# Shaping a nanobody against a PPR domain protein

The starting design is a 112-residue nanobody (VHH) that modeling cannot place reliably on its target, a PROP1-like PPR domain-containing protein from fabids. The target sequence may be just one domain of that protein.

Target: MAMASSANKKKPKNNQTPESQFSCNLNFYSKSKDLHSAISLYDTALSQSTRLNQHHFNTLLYLCSISLNDPSTKDLSLRYGFRVFDHMVSNGIKTQ

Starting design: EVQLVESGGGLVQAGGSLRLSCVASGIENPFVLSAWYRQPPGNERDWVATIFGEYTKYADSVKGRFTVSRDNAKNTLYLQMNSLEPEDTATYYCWDFANMIWGQGTLVTVSS

All structures and binding effects here are computed estimates, untested by experiment. Numbering is sequential along each chain and follows no antibody scheme. Every swap is made in the binder, and each design is compared with the running best.

## The three binding loops

Does binding get better or worse with p.Phe97Tyr and p.Met100Ile, at two CDR3 positions with no reliable contacts? Most likely neither. The added hydroxyl and the branched side chain leave the pose uncertain, and the starting design stays.

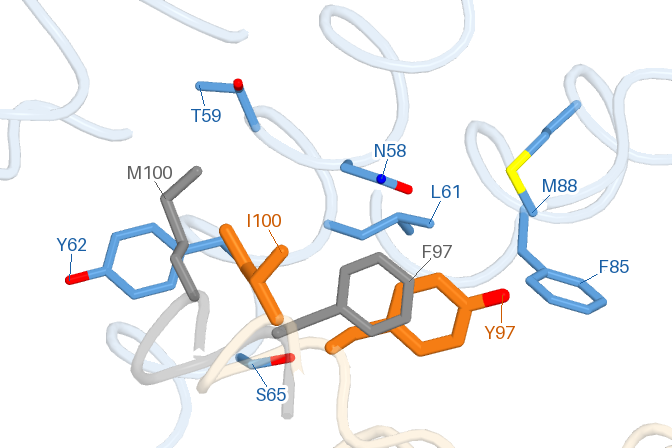
The swaps p.Phe97Tyr and p.Met100Ile, with old side chains gray, new ones orange and target residues, including Asn58, Leu61 and Phe85, blue. Only one of the repeated predictions is pictured each time, with dashes for its possible hydrogen bonds; the description keeps to bonds found in a majority of the models.

Consider p.Lys57Trp in CDR2 and p.Asn99Trp in CDR3, where neither old residue has a known partner. Do they raise, lower or preserve binding? They are predicted to lower it and are dropped. Trading two polar side chains for large rings yields no settled pose, so contacts cannot explain the decline.

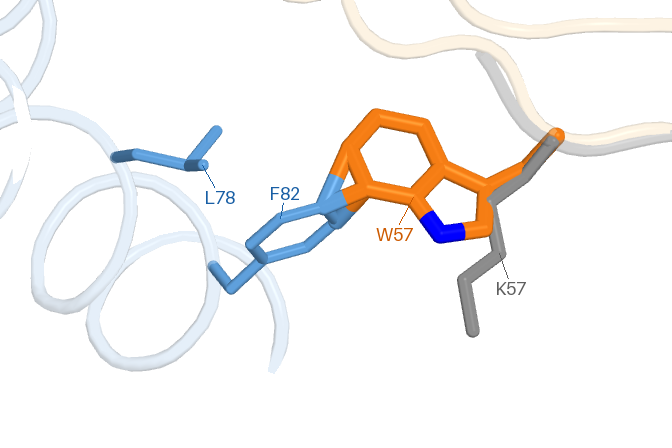
The p.Lys57Trp swap near target Leu78 and Phe82, with the old binder laid onto the new pose.

After p.Leu33Phe, which replaces a CDR1 leucine with no defined contacts, does the binder attach better? Yes, far better in the prediction, and this becomes the running best. A clear pose appears, with Phe33 against target Leu61, Cys64, Ser65 and Gly81. Glycine leaves a hollow on a helix surface, and the broad ring probably fills it better than leucine can.

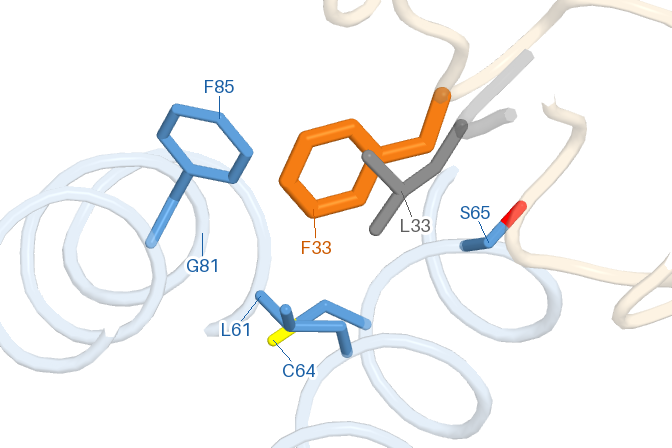
The p.Leu33Phe swap among target Leu61, Cys64, Ser65, Gly81 and Phe85.

## CDR1 and CDR2 against the helices

Do p.Asn29Ser and p.Thr50Tyr strengthen binding, given that Asn29 grazes target Asn69 and Thr50 rests on target Phe82 and Phe85? No, predicted binding weakens sharply, and both are discarded. Ser29 has no stable contact, while Tyr50 meets the same two rings. Elsewhere, binder Phe33 loses target Cys64, binder Phe52 loses target Phe82, and binder Glu44 loses its salt bridge to target Lys94. The bulky tyrosine may wedge the surfaces apart, though neither swap is tested alone.

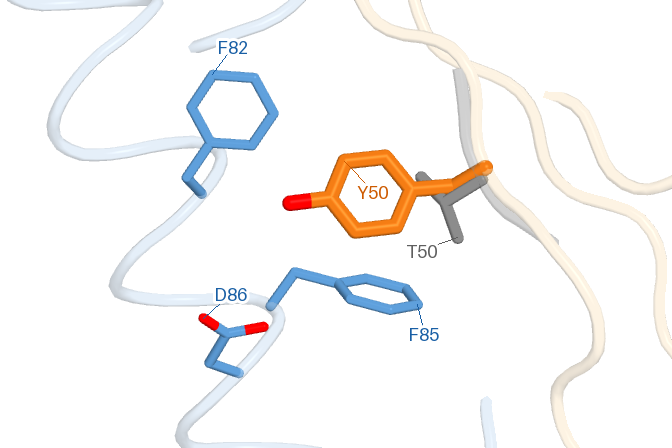
The p.Thr50Tyr swap beside target Phe82, Phe85 and Asp86.

Keep or toss p.Val32Trp, which replaces a valine lying against target Leu68? Toss it, since modeled binding is far worse. The binder no longer finds a dependable pose, which suggests that tryptophan's double ring is too large for this spot.

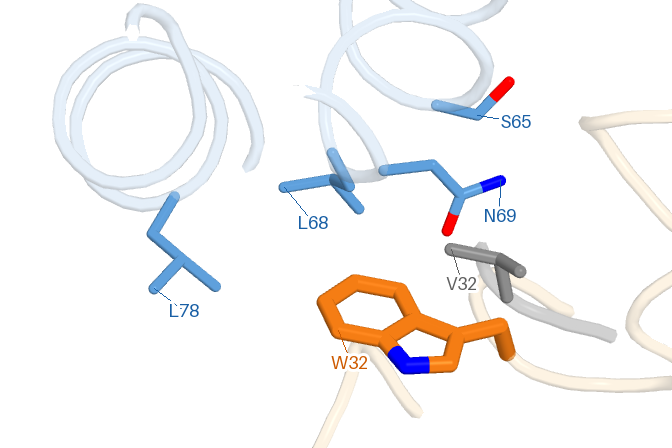
The p.Val32Trp swap with target Ser65, Leu68, Asn69 and Leu78.

Is there any cause for concern in p.Phe33Asn, which replaces the ring touching target Leu61, Cys64, Ser65 and Gly81? Yes, binding is predicted to worsen greatly, so Phe33 stays. The pose again becomes uncertain. A small polar amide probably cannot fill this largely nonpolar hollow or repay the cost of shedding its water.

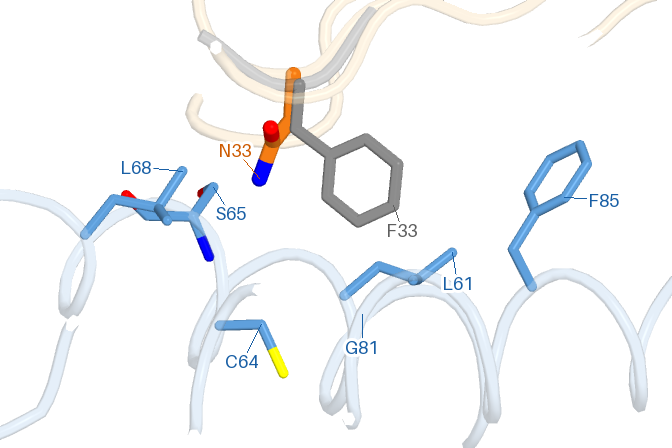
The p.Phe33Asn swap among target Leu61, Cys64, Ser65 and Gly81.

## Around the hydrophobic patch

Does binding get better or worse with p.Trp95Ala, which trims a CDR3 tryptophan resting on the target's Thr95? Worse, most likely, so the tryptophan is retained. Ala95 makes no lasting contact. The binder's phenylalanines pick up contacts with target Ser65, Phe85 and Met88, but its Val32 leaves target Leu68, its Phe33 leaves target Cys64, and its Tyr37 loses a hydrogen bond to target Thr95. The large ring may help set the angle at which the binder sits.

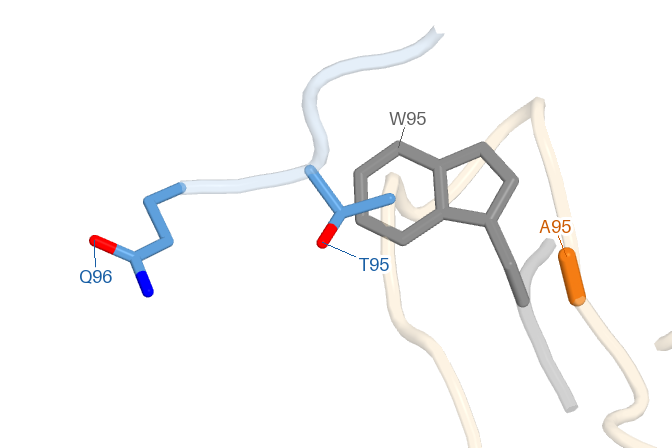
The p.Trp95Ala swap next to target Thr95 and Gln96.

Consider p.Val32Ile and p.Thr56Asn, where the valine leans on target Leu68 and the threonine brushes target Phe82. Do they raise, lower or preserve binding? They roughly preserve it in the prediction, and the running best is unchanged. Both new residues repeat the old contacts, so these modest changes seem to be tolerated without adding anything.

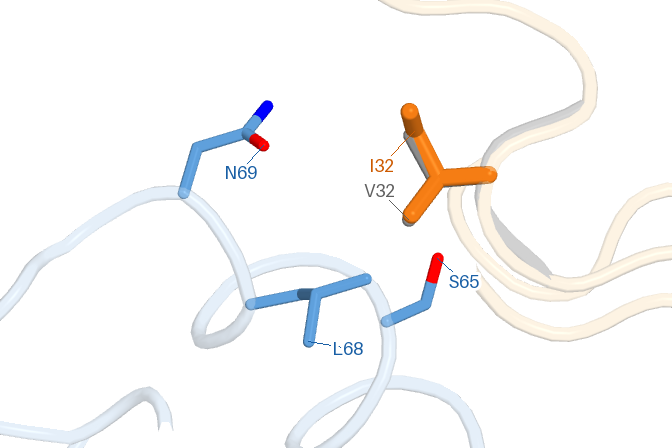
The p.Val32Ile swap beside target Ser65, Leu68 and Asn69.

Does the binder attach better after p.Thr56Ile, at that same glancing contact with target Phe82? No, it is expected to attach about as before, and Thr56 stays. Isoleucine also only skims the ring, suggesting that position 56 is peripheral. Two framework links disappear at no evident cost: binder Tyr37's hydrogen bond to target Thr95 and binder Asp46's salt bridge to target Lys94.

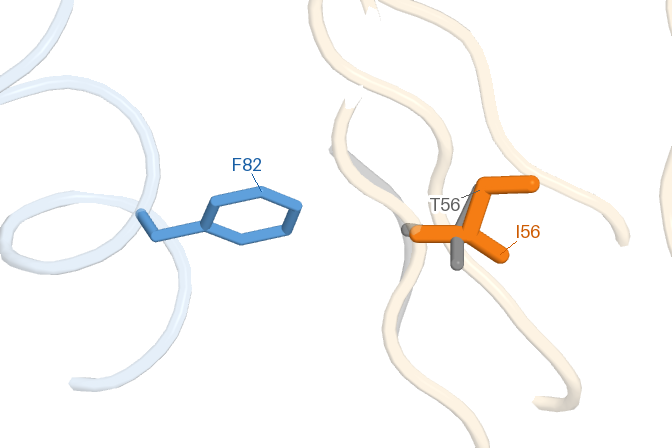
The p.Thr56Ile swap near target Phe82.

Does p.Tyr55Glu, replacing a CDR2 ring that lies on target Leu78 and Phe82, bring stronger binding? Yes, stronger binding is predicted, and Glu55 joins the running best. It keeps only the contact with target Phe82, while binder Phe33 now reaches target Phe85. No salt bridge appears for the new charge, so the gain may come from the neighboring surface settling closer once the ring is gone.

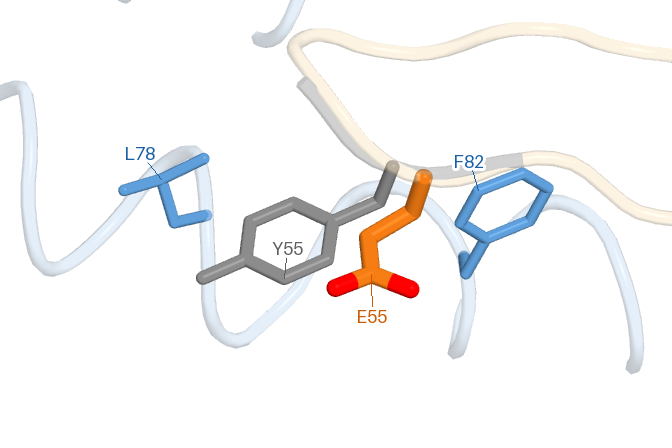
The p.Tyr55Glu swap with target Leu78 and Phe82.

Keep or toss p.Val32Asn with p.Met100Gln, where the valine touches target Leu68 and the methionine lies along target Asn58 and Tyr62? Keep both, as computed binding improves. Asn32 still meets target Leu68 and adds hydrogen bonds to target Asn69 and the backbone of target Ser65. Gln100 hydrogen-bonds to the backbone of target Asn58, and binder Asn29 to target Asn69, although binder Phe33 slips off target Phe85. The amides probably satisfy polar groups that the old side chains could not, but this design cannot divide the credit.

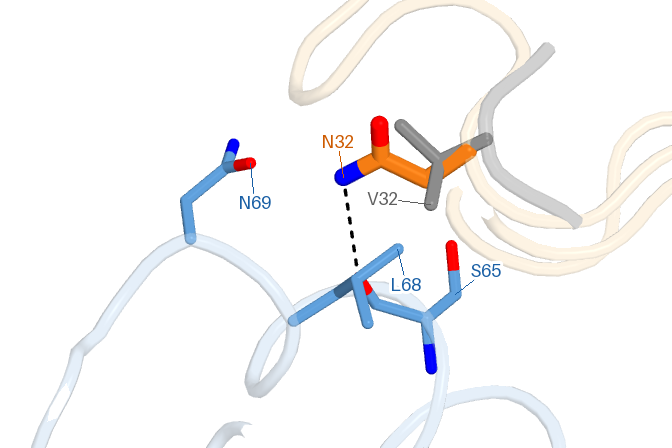
The p.Val32Asn swap beside target Ser65, Leu68 and Asn69.

Is there any cause for concern in p.Ala98Leu, at a CDR3 alanine just within reach of target Tyr62, Ser65 and Ile66? Yes, binding is predicted to worsen, and Ala98 stays. Leucine presses against all three, and binder Asn32 gains a hydrogen bond to target Ser65, but binder Asn29 loses its bond to target Asn69. The contacts do not clearly explain the decline, though the extra bulk may strain the fit.

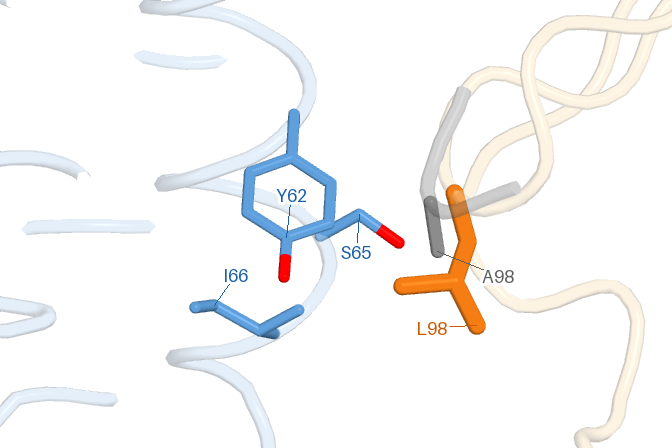
The p.Ala98Leu swap with target Tyr62, Ser65 and Ile66.

Does binding get better or worse when that same p.Ala98Leu is joined by p.Asn32Val, replacing the amide that contacts target Ser65, Leu68 and Asn69? Far worse, most likely, and neither is kept. Val32 only grazes target Ser65 and Leu68, Leu98 sits on target Tyr62 and Ser65, and hydrogen bonds to target Asn69 and Thr95 disappear. Since Leu98 alone costs less, Asn32 appears valuable in itself, probably for its hydrogen bonds.

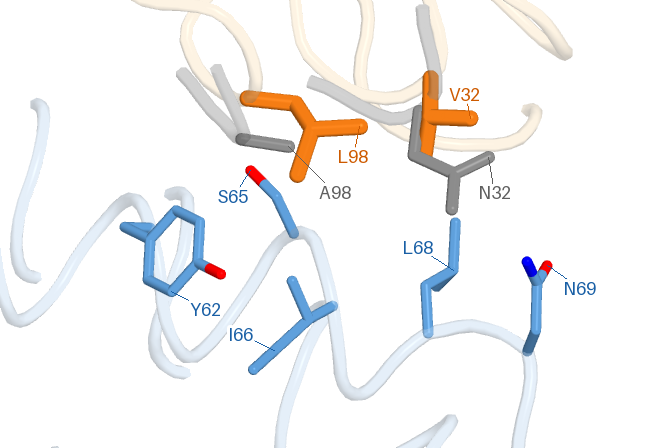
The swaps p.Ala98Leu and p.Asn32Val along target Tyr62, Ser65, Ile66, Leu68 and Asn69.

## The target face from Gly81 to Asp86

Consider p.Phe33Leu, which restores the original residue where the ring meets target Leu61, Cys64, Ser65 and Gly81. Does it raise, lower or preserve binding? It lowers predicted binding, so Phe33 remains. Leucine holds target Leu61 and Ser65 but misses Cys64 and Gly81. Together with the asparagine result, this suggests that the site needs both nonpolar character and the reach of a ring.

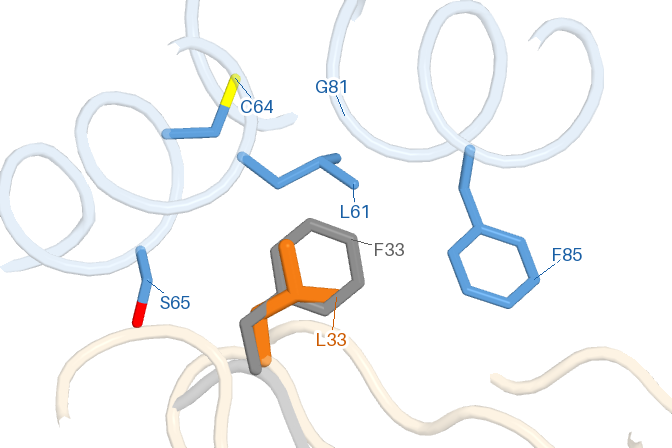
The p.Phe33Leu swap among target Leu61, Cys64, Ser65, Gly81 and Phe85.

The swaps p.Phe52Tyr and p.Lys57His both fall in CDR2. Phe52 nestles among target Cys64, Leu68, Ser77, Leu78, Gly81 and Phe82, while Lys57 lies on target Phe82 and forms a salt bridge with target Asp86. Does the binder attach better afterward? No, it is modeled to attach far less well, and both are dropped. Tyr52 hydrogen-bonds to target Ser77 but loses Cys64 and Phe82, and His57 keeps target Phe82 without the salt bridge. Binder Asn32 and Glu55 also lose contacts. The hydroxyl may displace the ring, the missing charge may matter, or both.

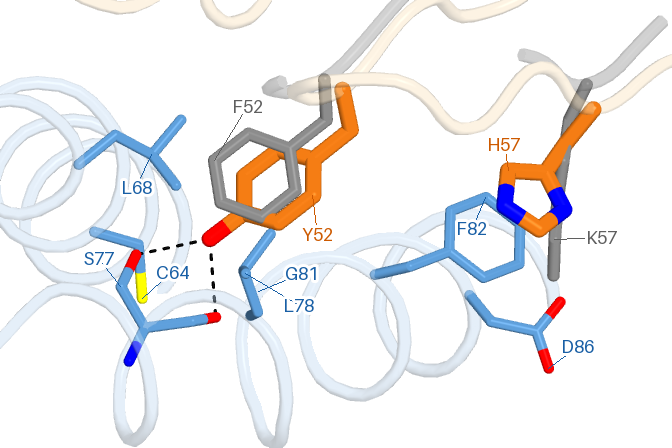
The swaps p.Phe52Tyr and p.Lys57His with target residues including Cys64, Ser77, Phe82 and Asp86.

Does p.Lys57Phe, changing only the lysine that spans target Phe82 and Asp86, bring stronger binding? No, predicted binding weakens greatly, and Lys57 stays. No reliable pose remains. Lysine offers a hydrocarbon stem to the target's ring and a positive tip to its acid. Phenylalanine, tryptophan and mostly neutral histidine lack that combination, which may be why every design carrying one here fares poorly.

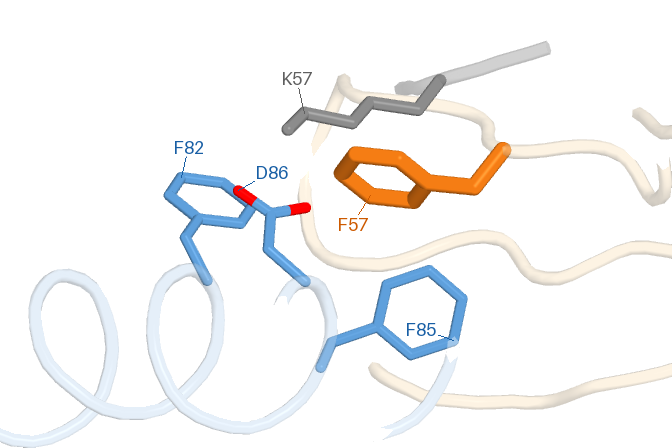
The p.Lys57Phe swap near target Phe82, Phe85 and Asp86.

Keep or toss p.Phe97Val with p.Gln100Asn, where the ring touches target Leu61 and Phe85 and the glutamine hydrogen-bonds to the backbone of target Asn58? Keep both, as predicted binding improves. Val97 retains only target Leu61, and Asn100 just brushes target Asn58. Binder Phe33 and Ala35 now reach target Phe85, and binder Asn32 gains a hydrogen bond to target Ser65, while CDR1 gives up contacts with target Cys64, Leu68 and Asn69. Smaller CDR3 side chains may let the binder reseat, though neither swap is isolated.

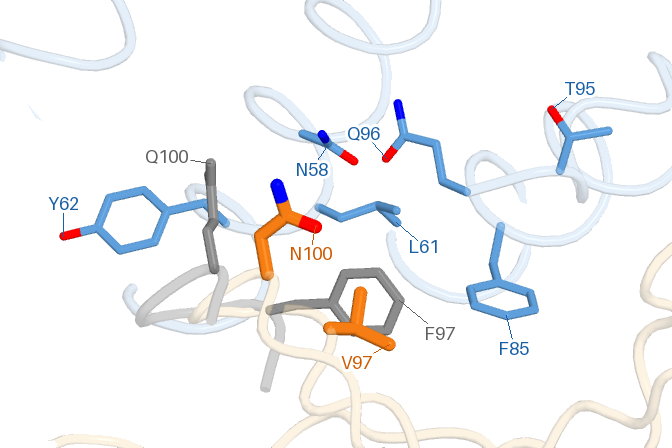
The swaps p.Phe97Val and p.Gln100Asn with target residues including Asn58, Leu61, Tyr62 and Phe85.

## The whole interface

That design is the best overall, with a confidently modeled interface and far better predicted binding than the start. Its net changes are p.Val32Asn, p.Leu33Phe, p.Tyr55Glu, p.Phe97Val and p.Met100Asn.

Final design: EVQLVESGGGLVQAGGSLRLSCVASGIENPFNFSAWYRQPPGNERDWVATIFGEETKYADSVKGRFTVSRDNAKNTLYLQMNSLEPEDTATYYCWDVANNIWGQGTLVTVSS

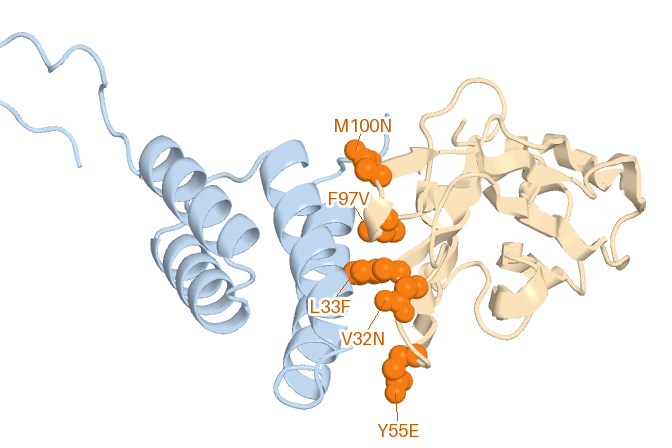
The final complex, with the target pale blue, the binder pale orange and side chains that differ from the start as orange spheres.

The predictions favor a binder that covers the target's largely nonpolar helical face, around Leu61, Gly81, Phe82 and Phe85, with phenylalanines at binder positions 33 and 52. Binder Ala35, Tyr37, Trp47, Thr50 and Trp95 surround target Phe85, and the large ring at 95 is preferred to alanine. Two polar binder residues complement this core: Lys57, whose charge pairs with target Asp86, and Asn32, whose small amide hydrogen-bonds to target Ser65.

Elsewhere on the binder, the predictions favor glutamate over tyrosine at 55, alanine over leucine at 98, and Val97 and Asn100 as a pair, while position 56 tolerates modest changes. They argue against shrinking Phe33, removing the charge at 57 or putting tryptophan at 32, and, less certainly, against tyrosine at 50 or 52.